The target is a DUF3173 family protein from Streptococcaceae.

Target sequence: MIILVDKNDLMQLTGYSKTQSQNLIRRAKEKLVLEGLDWYKNKAIGRVPILAVEEILGYPIRNDTIEDVEKVG

Starting nanobody binder, numbered sequentially along the chain: QVQLQESGGGSVQAGGSLKLSCAASGRTDSITNYGWFRQAPGQDREFVATIFKAGRTVYADSVKGRFTISRDNAKNTGYLQMNSLKPEDTAVYYCAAWAGFGDDIDDLQSYWGQGTQVTVSS

Predicted structure:
Amino acid sequence: MIILVDKNDLMQLTGYSKTQSQNLIRRAKEKLVLEGLDWYKNKAIGRVPILAVEEILGYPIRNDTIEDVEKVG
Amino acid sequence: QVQLQESGGGSVQAGGSLKLSCAASGRTDSITNYGWFRQAPGQDREFVATIFKAGRTVYADSVKGRFTISRDNAKNTGYLQMNSLKPEDTAVYYCAAWAGFGDDIDDLQSYWGQGTQVTVSS
């Protein structure tokens, strides 16, 4: 299962600012394009796989257990 | 602009406990999270745990339930309580902190301590 995050999720998970979280999304999209996922060239896409963000940061930002994340309705 | 000093390492028998400390100095108001990594001889550095400013934590699977990361924001110090230690936990433990001094993620910097040895004997 691929977990997707947007800027608001990143702000909540990390405590980063809006601008920092937006830049993380941009850098994750750029990384994914370099890896061959061309649809991330679309500027309207605001959600990226959490693993792409974690690779940029150098540490995980989410536990794998379901209890660490409120169930999504 | 942030300096980290680890303490609390040492030798302990299997099943024992140690508490590591990571004292931060400098521009500590910008620290977003503390982390602990470890490196055994001949192996890559391995993520152990991180704790964010508001108290949310993330752990490696290998330490869940045995290790507890915490922080005291008033003292600018991170902690790693290590219980039920195993010989496999033997490593140099590094404290890390991440701090941003602007709004751009390119300004987010990682800072690392010198490392503290933890040795767990059978």

All structures and binding effects described here are computed predictions, not measurements.

## Position 107

What happens when the binder's D107, a CDR3 residue with no lasting target contact, is mutated from D to S? Predicted affinity is essentially unchanged. The serine makes no steady contact either, so the lost charge seems unimportant here. The starting design remains the parent, on which the next mutant is built.

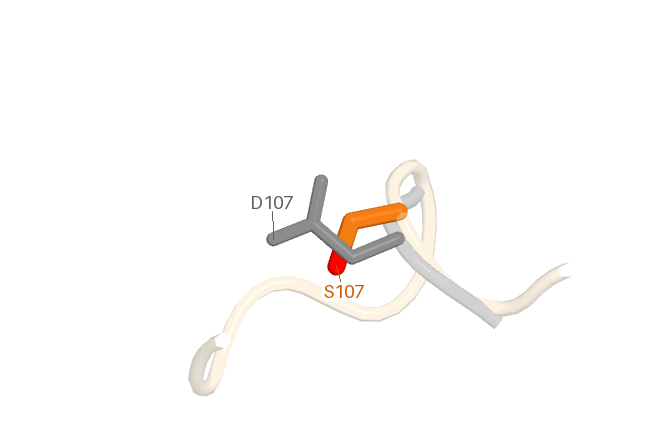
D to S at position 107, with the old side chain gray and the new one orange; target residues, blue in other close-ups, are too distant to appear. Throughout, dashed lines are the polar contacts of just the one model drawn; the text counts only contacts that most of the models share.

## Position 102

In CDR3, G102 only grazes the target's Q20. What does G to I at position 102 do? Predicted affinity stays about level, and the parent is kept. The isoleucine finds no steady partner, and a few contacts disappear elsewhere, including the binder's D103 against the target's T19.

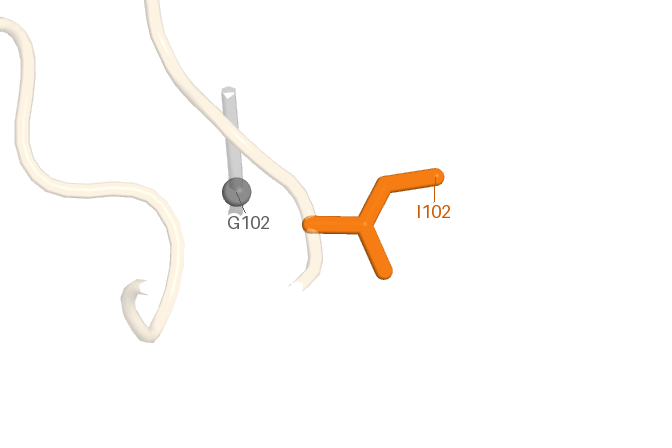
G to I at position 102, with no target residue near enough to draw.

## Positions 56 and 102

R56 in CDR2 rests on the target's L13 and hydrogen-bonds to the backbone of L13 and I61. What follows from R to N at position 56, together with G to S at position 102, beside the target's Q20? The mutant roughly matches the parent in predicted affinity and is not kept. N56 retains the bond to L13 but not to I61, while S102 only brushes Q20.

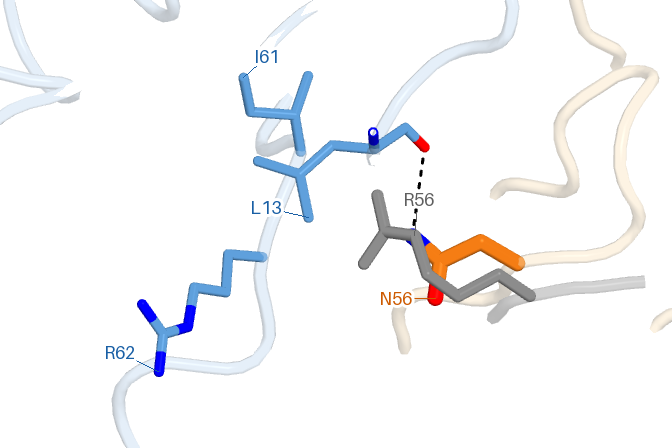
R to N at position 56, near the target's L13, I61 and R62.

## Positions 33 and 56

N33 in CDR1 lies against the target's Y59, and R56 reaches its L13 and I61. How does the binder fare with N to A at position 33 and R to N at position 56? Predicted affinity is lower, so the parent stands. The mutant cannot be placed reliably on the target, leaving no contacts to explain the drop.

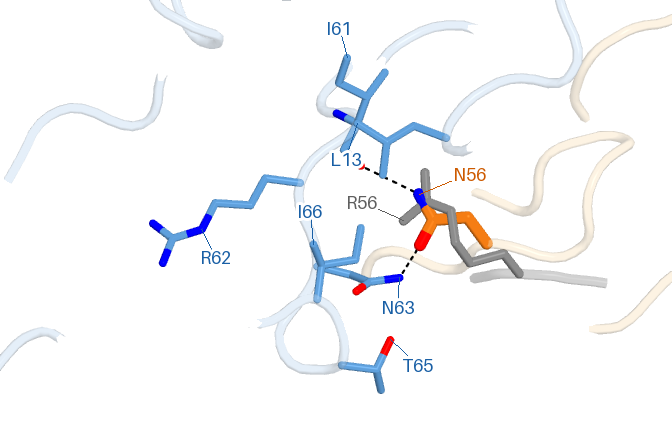
R to N at position 56, with the target's L13, I61, R62 and N63 among the residues shown.

## Positions 52 and 100

F52 in CDR2 contacts the target's T14, Y59 and I61, while G100 in CDR3 hardly reaches its Q20. What comes of F to A at position 52 with G to L at position 100? Predicted affinity is much higher, and this mutant becomes the parent.

A52 only grazes T14, but L100 settles against the target's Y16 and Q20. The binder's W98 gains a hydrogen bond to the backbone of the target's L57, and the binder's L108 now touches that leucine too. L100 may fill a gap that glycine left open, though this mutant cannot separate the two mutations.

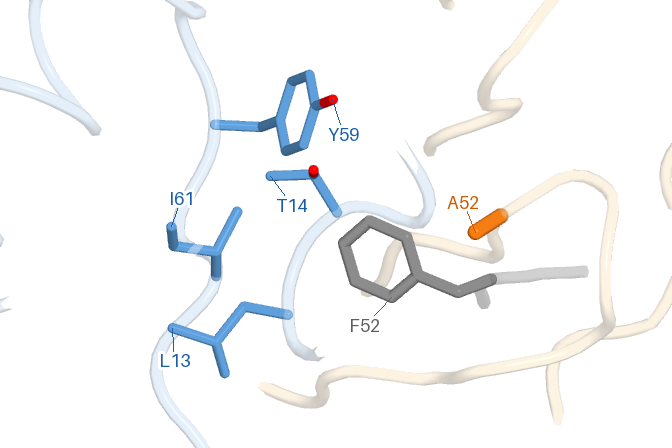
F to A at position 52, beside the target's L13, T14, Y59 and I61.

## Positions 33 and 54

N33 now hydrogen-bonds to the target's Y59 as well as touching it, and A54 in CDR2 has no steady contact. What about N to A at position 33 with A to G at position 54? The result is higher predicted affinity, and both mutations carry forward.

A33 still touches Y59, and G54 skims the target's G15. The binder's T50 now meets Y59 and hydrogen-bonds to the backbone of the target's P60. Smaller residues may let this face sit closer.

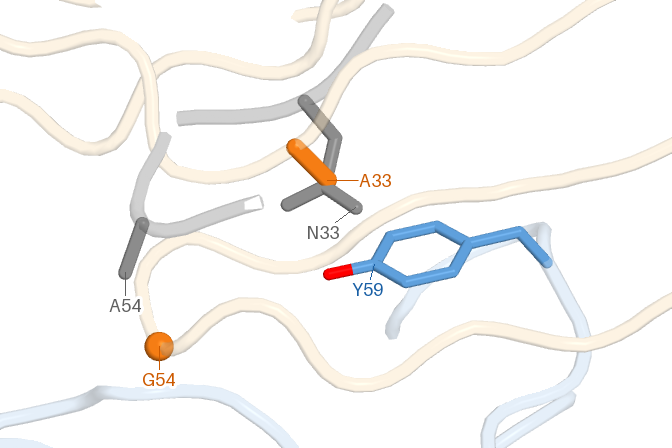
N to A at position 33 and A to G at position 54, with the target's Y59.

## Positions 102 and 105

In CDR3, the backbone of G102 now hydrogen-bonds to the target's Q20, and I105 lies against its N23, L24 and R27. What do G to A at position 102 and I to K at position 105 bring? Predicted affinity is far lower, and neither is kept.

A102 loses Q20, and K105 scarcely reaches N23. A positive charge probably suits the surface by L24 and R27 poorly, although the alanine may share the blame.

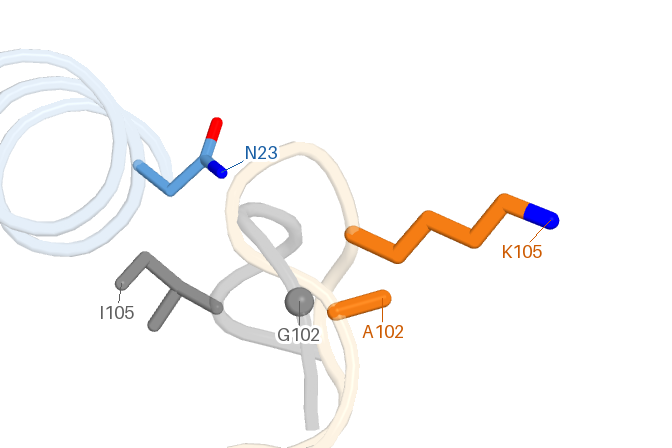
I to K at position 105 and G to A at position 102, near the target's N23, with the old binder overlaid on the new pose.

## Position 108

L108 in CDR3 leans on the target's L57. How does L to N at position 108 turn out? The mutant has lower predicted affinity and is dropped. N108 hydrogen-bonds to the L57 backbone, which apparently does not repay the lost nonpolar contact between leucines.

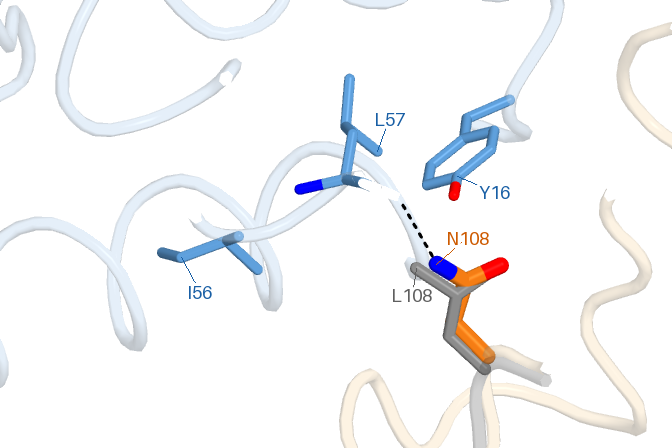
L to N at position 108, near the target's Y16, I56 and L57.

## Position 58

V58 in CDR2 sits on the target's loop at P60, I61 and R62. What is the effect of V to Y at position 58? Predicted affinity is lower, so valine stays. The tyrosine touches the target's P60, R62 and N63 but misses I61, suggesting that a compact side chain fits this loop more snugly.

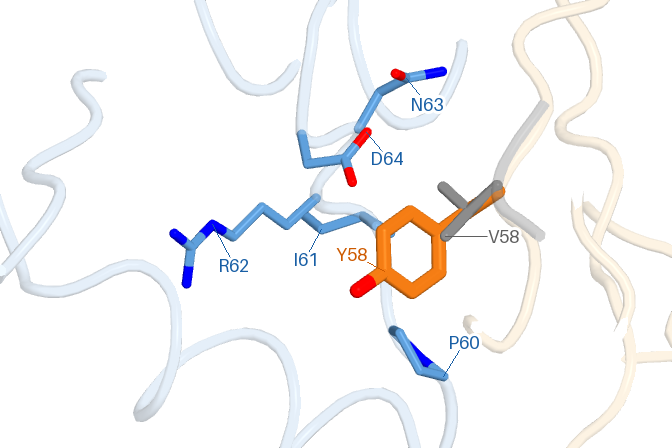
V to Y at position 58, along the target's P60 to D64.

## Position 56

In the current parent, R56 only rests against the target's L13. What does R to N at position 56 do by itself? This mutant has higher predicted affinity and takes over as parent.

N56 hydrogen-bonds to the backbone of the target's L13 and I61, and to its N63, while touching L13 and N63. The short amide seems well placed between these polar groups. Earlier mutants carrying it showed no gain, so the benefit probably depends on the surrounding residues.

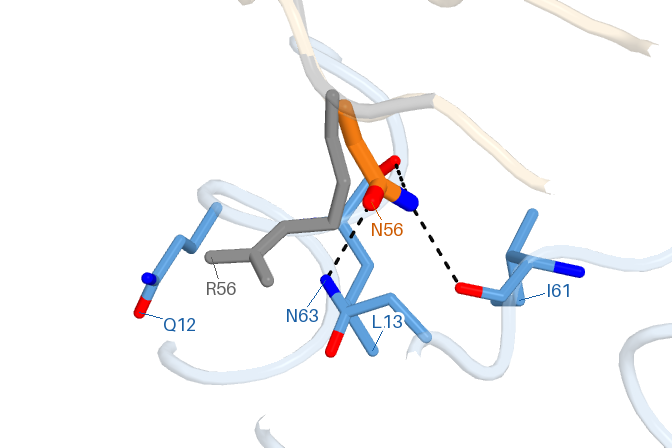
R to N at position 56, among the target's Q12, L13, I61 and N63.

## Positions 56 and 58

N56 links the target's L13, I61 and N63, and V58 covers its P60 and I61. What happens with N to R at position 56 and V to R at position 58? Much lower predicted affinity leaves the parent in place.

R56 still touches L13, but trades the asparagine's hydrogen bonds for bonding to the target's Q12 backbone. R58 touches only the target's R62, a like charge. Both side chains may be too long for this loop.

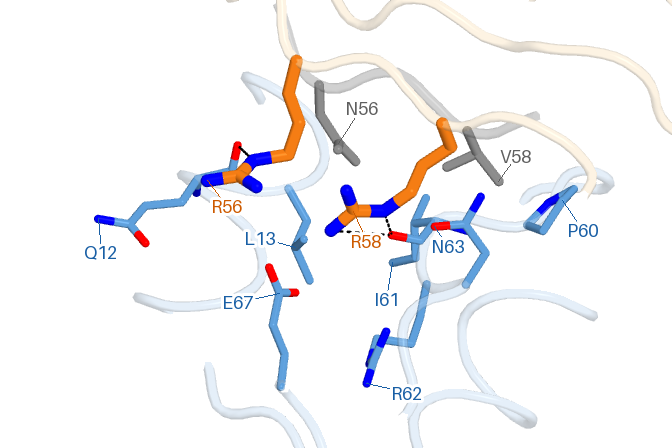
N to R at position 56 and V to R at position 58, near the target's Q12, L13 and P60 to N63.

## Positions 100 and 108

L100 contacts the target's Y16 and Q20, and L108 its L57. How do L to A at position 100 and L to I at position 108 fare together? Predicted affinity is far lower, and both leucines stay.

A100 hardly reaches Q20, I108 contacts Y16 instead of L57, and the binder's W98 loses its hydrogen bond. Side-chain size and branching may both matter in this patch.

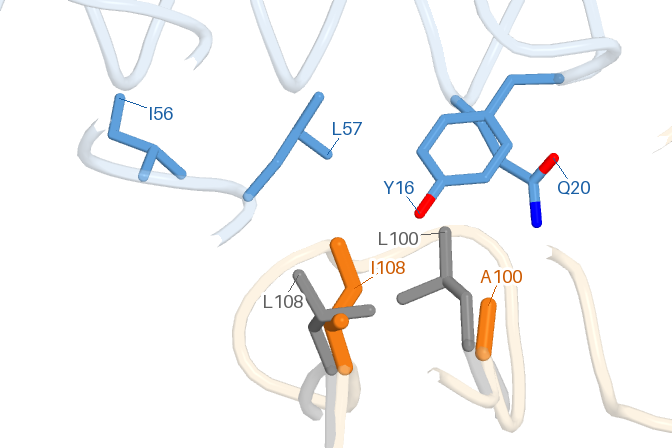
L to A at position 100 and L to I at position 108, with the target's Y16, Q20, I56 and L57.

## Positions 32 and 100

T32 in CDR1 touches the target's Y16, while L100 spans Y16 and Q20. What results from T to L at position 32 with L to H at position 100? The mutant is set aside, with much lower predicted affinity.

L32 keeps the Y16 contact. H100 touches and hydrogen-bonds to Q20 but leaves Y16, a plausible cause, though neither mutation is isolated.

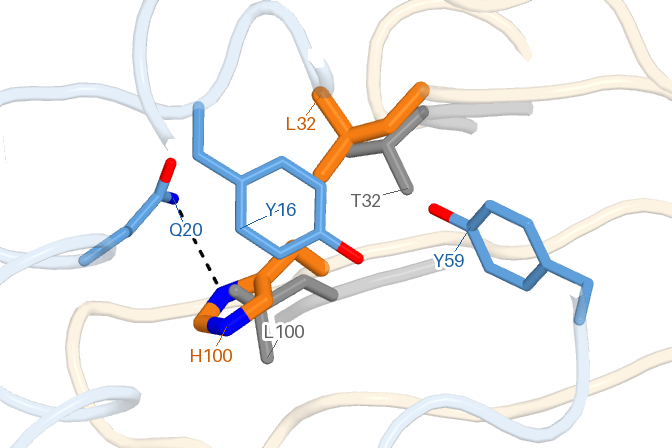
T to L at position 32 and L to H at position 100, near the target's Y16, Q20 and Y59.

## Position 33

A33 sits against the target's Y59. What does A to N at position 33 do alone? Predicted affinity is lower, and alanine is retained. N33 adds a hydrogen bond to Y59, but the binder's T50 loses its contacts with Y59 and the target's P60 backbone. In this parent, alanine appears to leave room for T50.

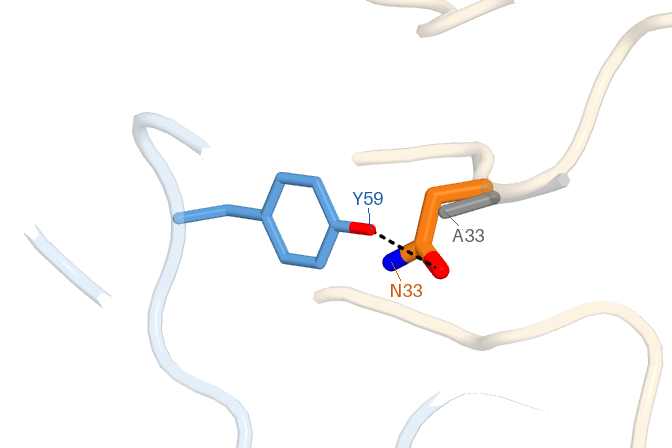
A to N at position 33, beside the target's Y59.

## Positions 32 and 54

T32 touches the target's Y16, and G54 skims its G15. What follows from T to R at position 32 and G to V at position 54? Predicted affinity is far below that of the parent, which is kept.

R32 holds on to Y16 and hydrogen-bonds to the G15 backbone, while V54 presses against G15. These added contacts do not explain the loss.

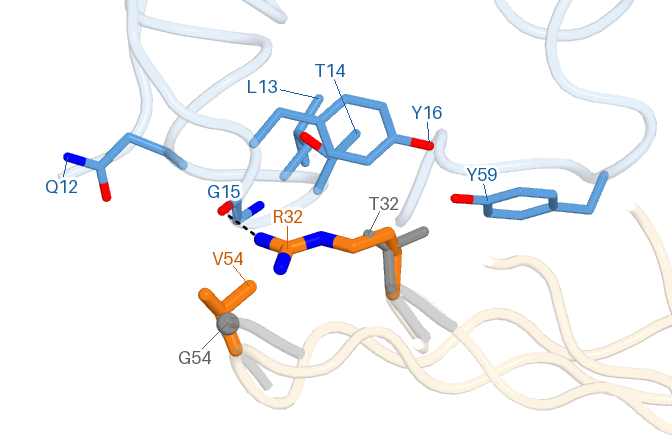
T to R at position 32 and G to V at position 54, near the target's Q12 to Y16 and Y59.

## Position 98

W98 in CDR3 lies on the target's Y59 and hydrogen-bonds to its L57 backbone. How does W to V at position 98 compare? It gives lower predicted affinity and is not adopted. Valine still touches Y59, but has no side-chain NH to donate a hydrogen bond, which probably contributes to the drop.

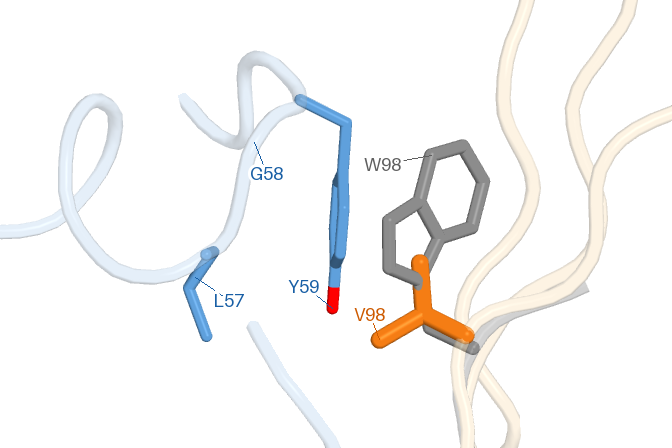
W to V at position 98, by the target's L57, G58 and Y59.

## Positions 33 and 100

A33 meets the target's Y59, and L100 its Y16 and Q20. What happens with A to N at position 33 plus L to G at position 100? Predicted affinity is much lower, so the parent stands.

N33 hydrogen-bonds to Y59, G100 only brushes Q20, and the binder's W98 and L108 both lose the target's L57. The drop exceeds that of N33 alone, suggesting that L100 supports its neighbors' contacts as well as making its own.

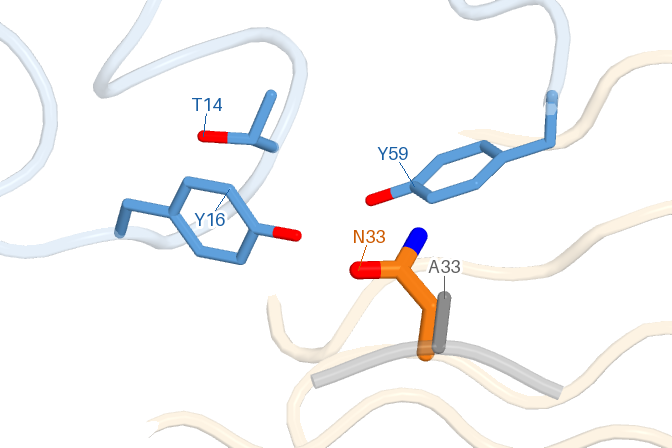
A to N at position 33, with the target's T14, Y16 and Y59.

## Glutamate at position 100

With L100 seated against the target's Y16 and Q20, what does L to E at position 100 do? Predicted affinity is far lower, and leucine stays. E100 scarcely contacts Q20 and loses Y16, and the binder's W98 gives up its hydrogen bond. A charged group is probably a poor substitute for nonpolar surface against the tyrosine ring.

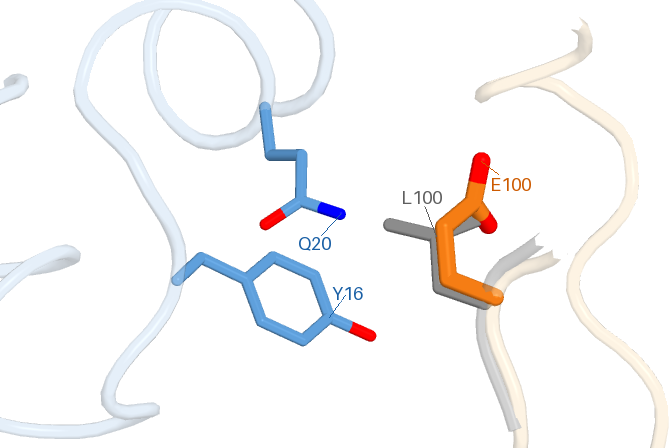
L to E at position 100, near the target's Y16 and Q20.

## Glutamine at position 100

What about L to Q at position 100, where the binder's leucine meets the same Y16 and Q20? Predicted affinity is lower, though less so than with glutamate, and the parent is retained.

Q100 touches and hydrogen-bonds to Y16 but loses Q20, while the binder's D104 gains salt bridges to the target's R26 and R27. These apparently cannot replace leucine's fit against both Y16 and Q20.

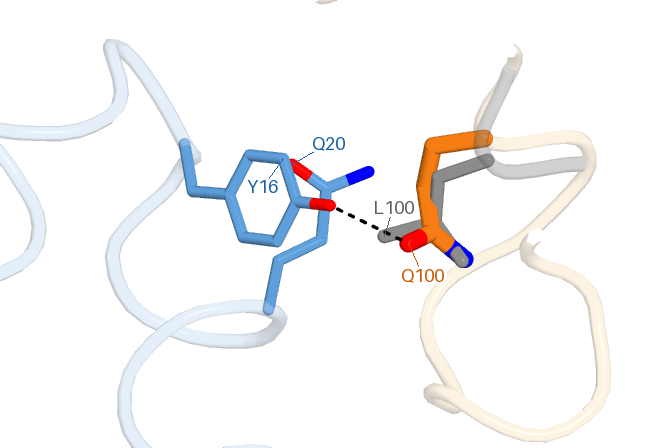
L to Q at position 100, near the target's Y16 and Q20.

The best design overall is this parent, which differs from the start at A33, A52, G54, N56 and L100. Its predicted affinity is much higher than the starting design's, and its interface is modelled with confidence.

Final sequence: QVQLQESGGGSVQAGGSLKLSCAASGRTDSITAYGWFRQAPGQDREFVATIAKGGNTVYADSVKGRFTISRDNAKNTGYLQMNSLKPEDTAVYYCAAWALFGDDIDDLQSYWGQGTQVTVSS

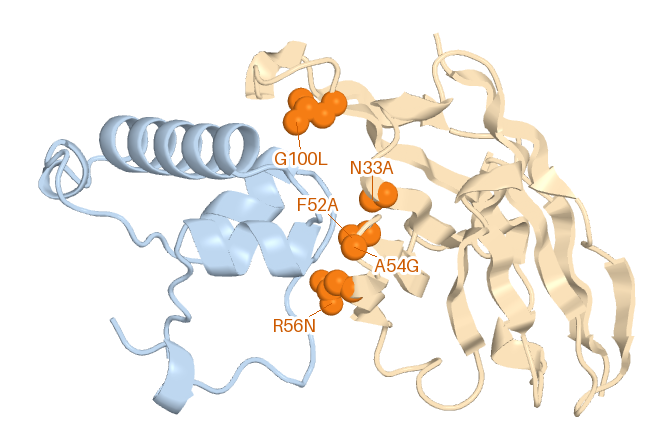
The final complex, with the target pale blue, the binder pale orange and the side chains that differ from the start as orange spheres.

Against the target's helices, the predictions favor nonpolar CDR3 side chains: L100 spanning the target's Q20 and neighboring Y16, L108 on its L57, and W98 bonding to that backbone while touching Y59. The binder's I105 lies by the target's L24 and R27, with the binder's D106 forming a salt bridge to that arginine.

Along the target's loop from Y59 to N63, they favor compact binder residues: A33, which seems to make room for T50, V58 on the target's P60 and I61, and N56 hydrogen-bonding to its L13, I61 and N63. The small A52 and G54 arrived with gains but were never tested alone.

The predictions argue against polar or charged residues at binder position 100, asparagine at 108 and bulk at 58, and, less surely, against lysine at 105 or a very small residue at 100. On this target, a new hydrogen bond tends not to help when it costs well-fitted nonpolar contact.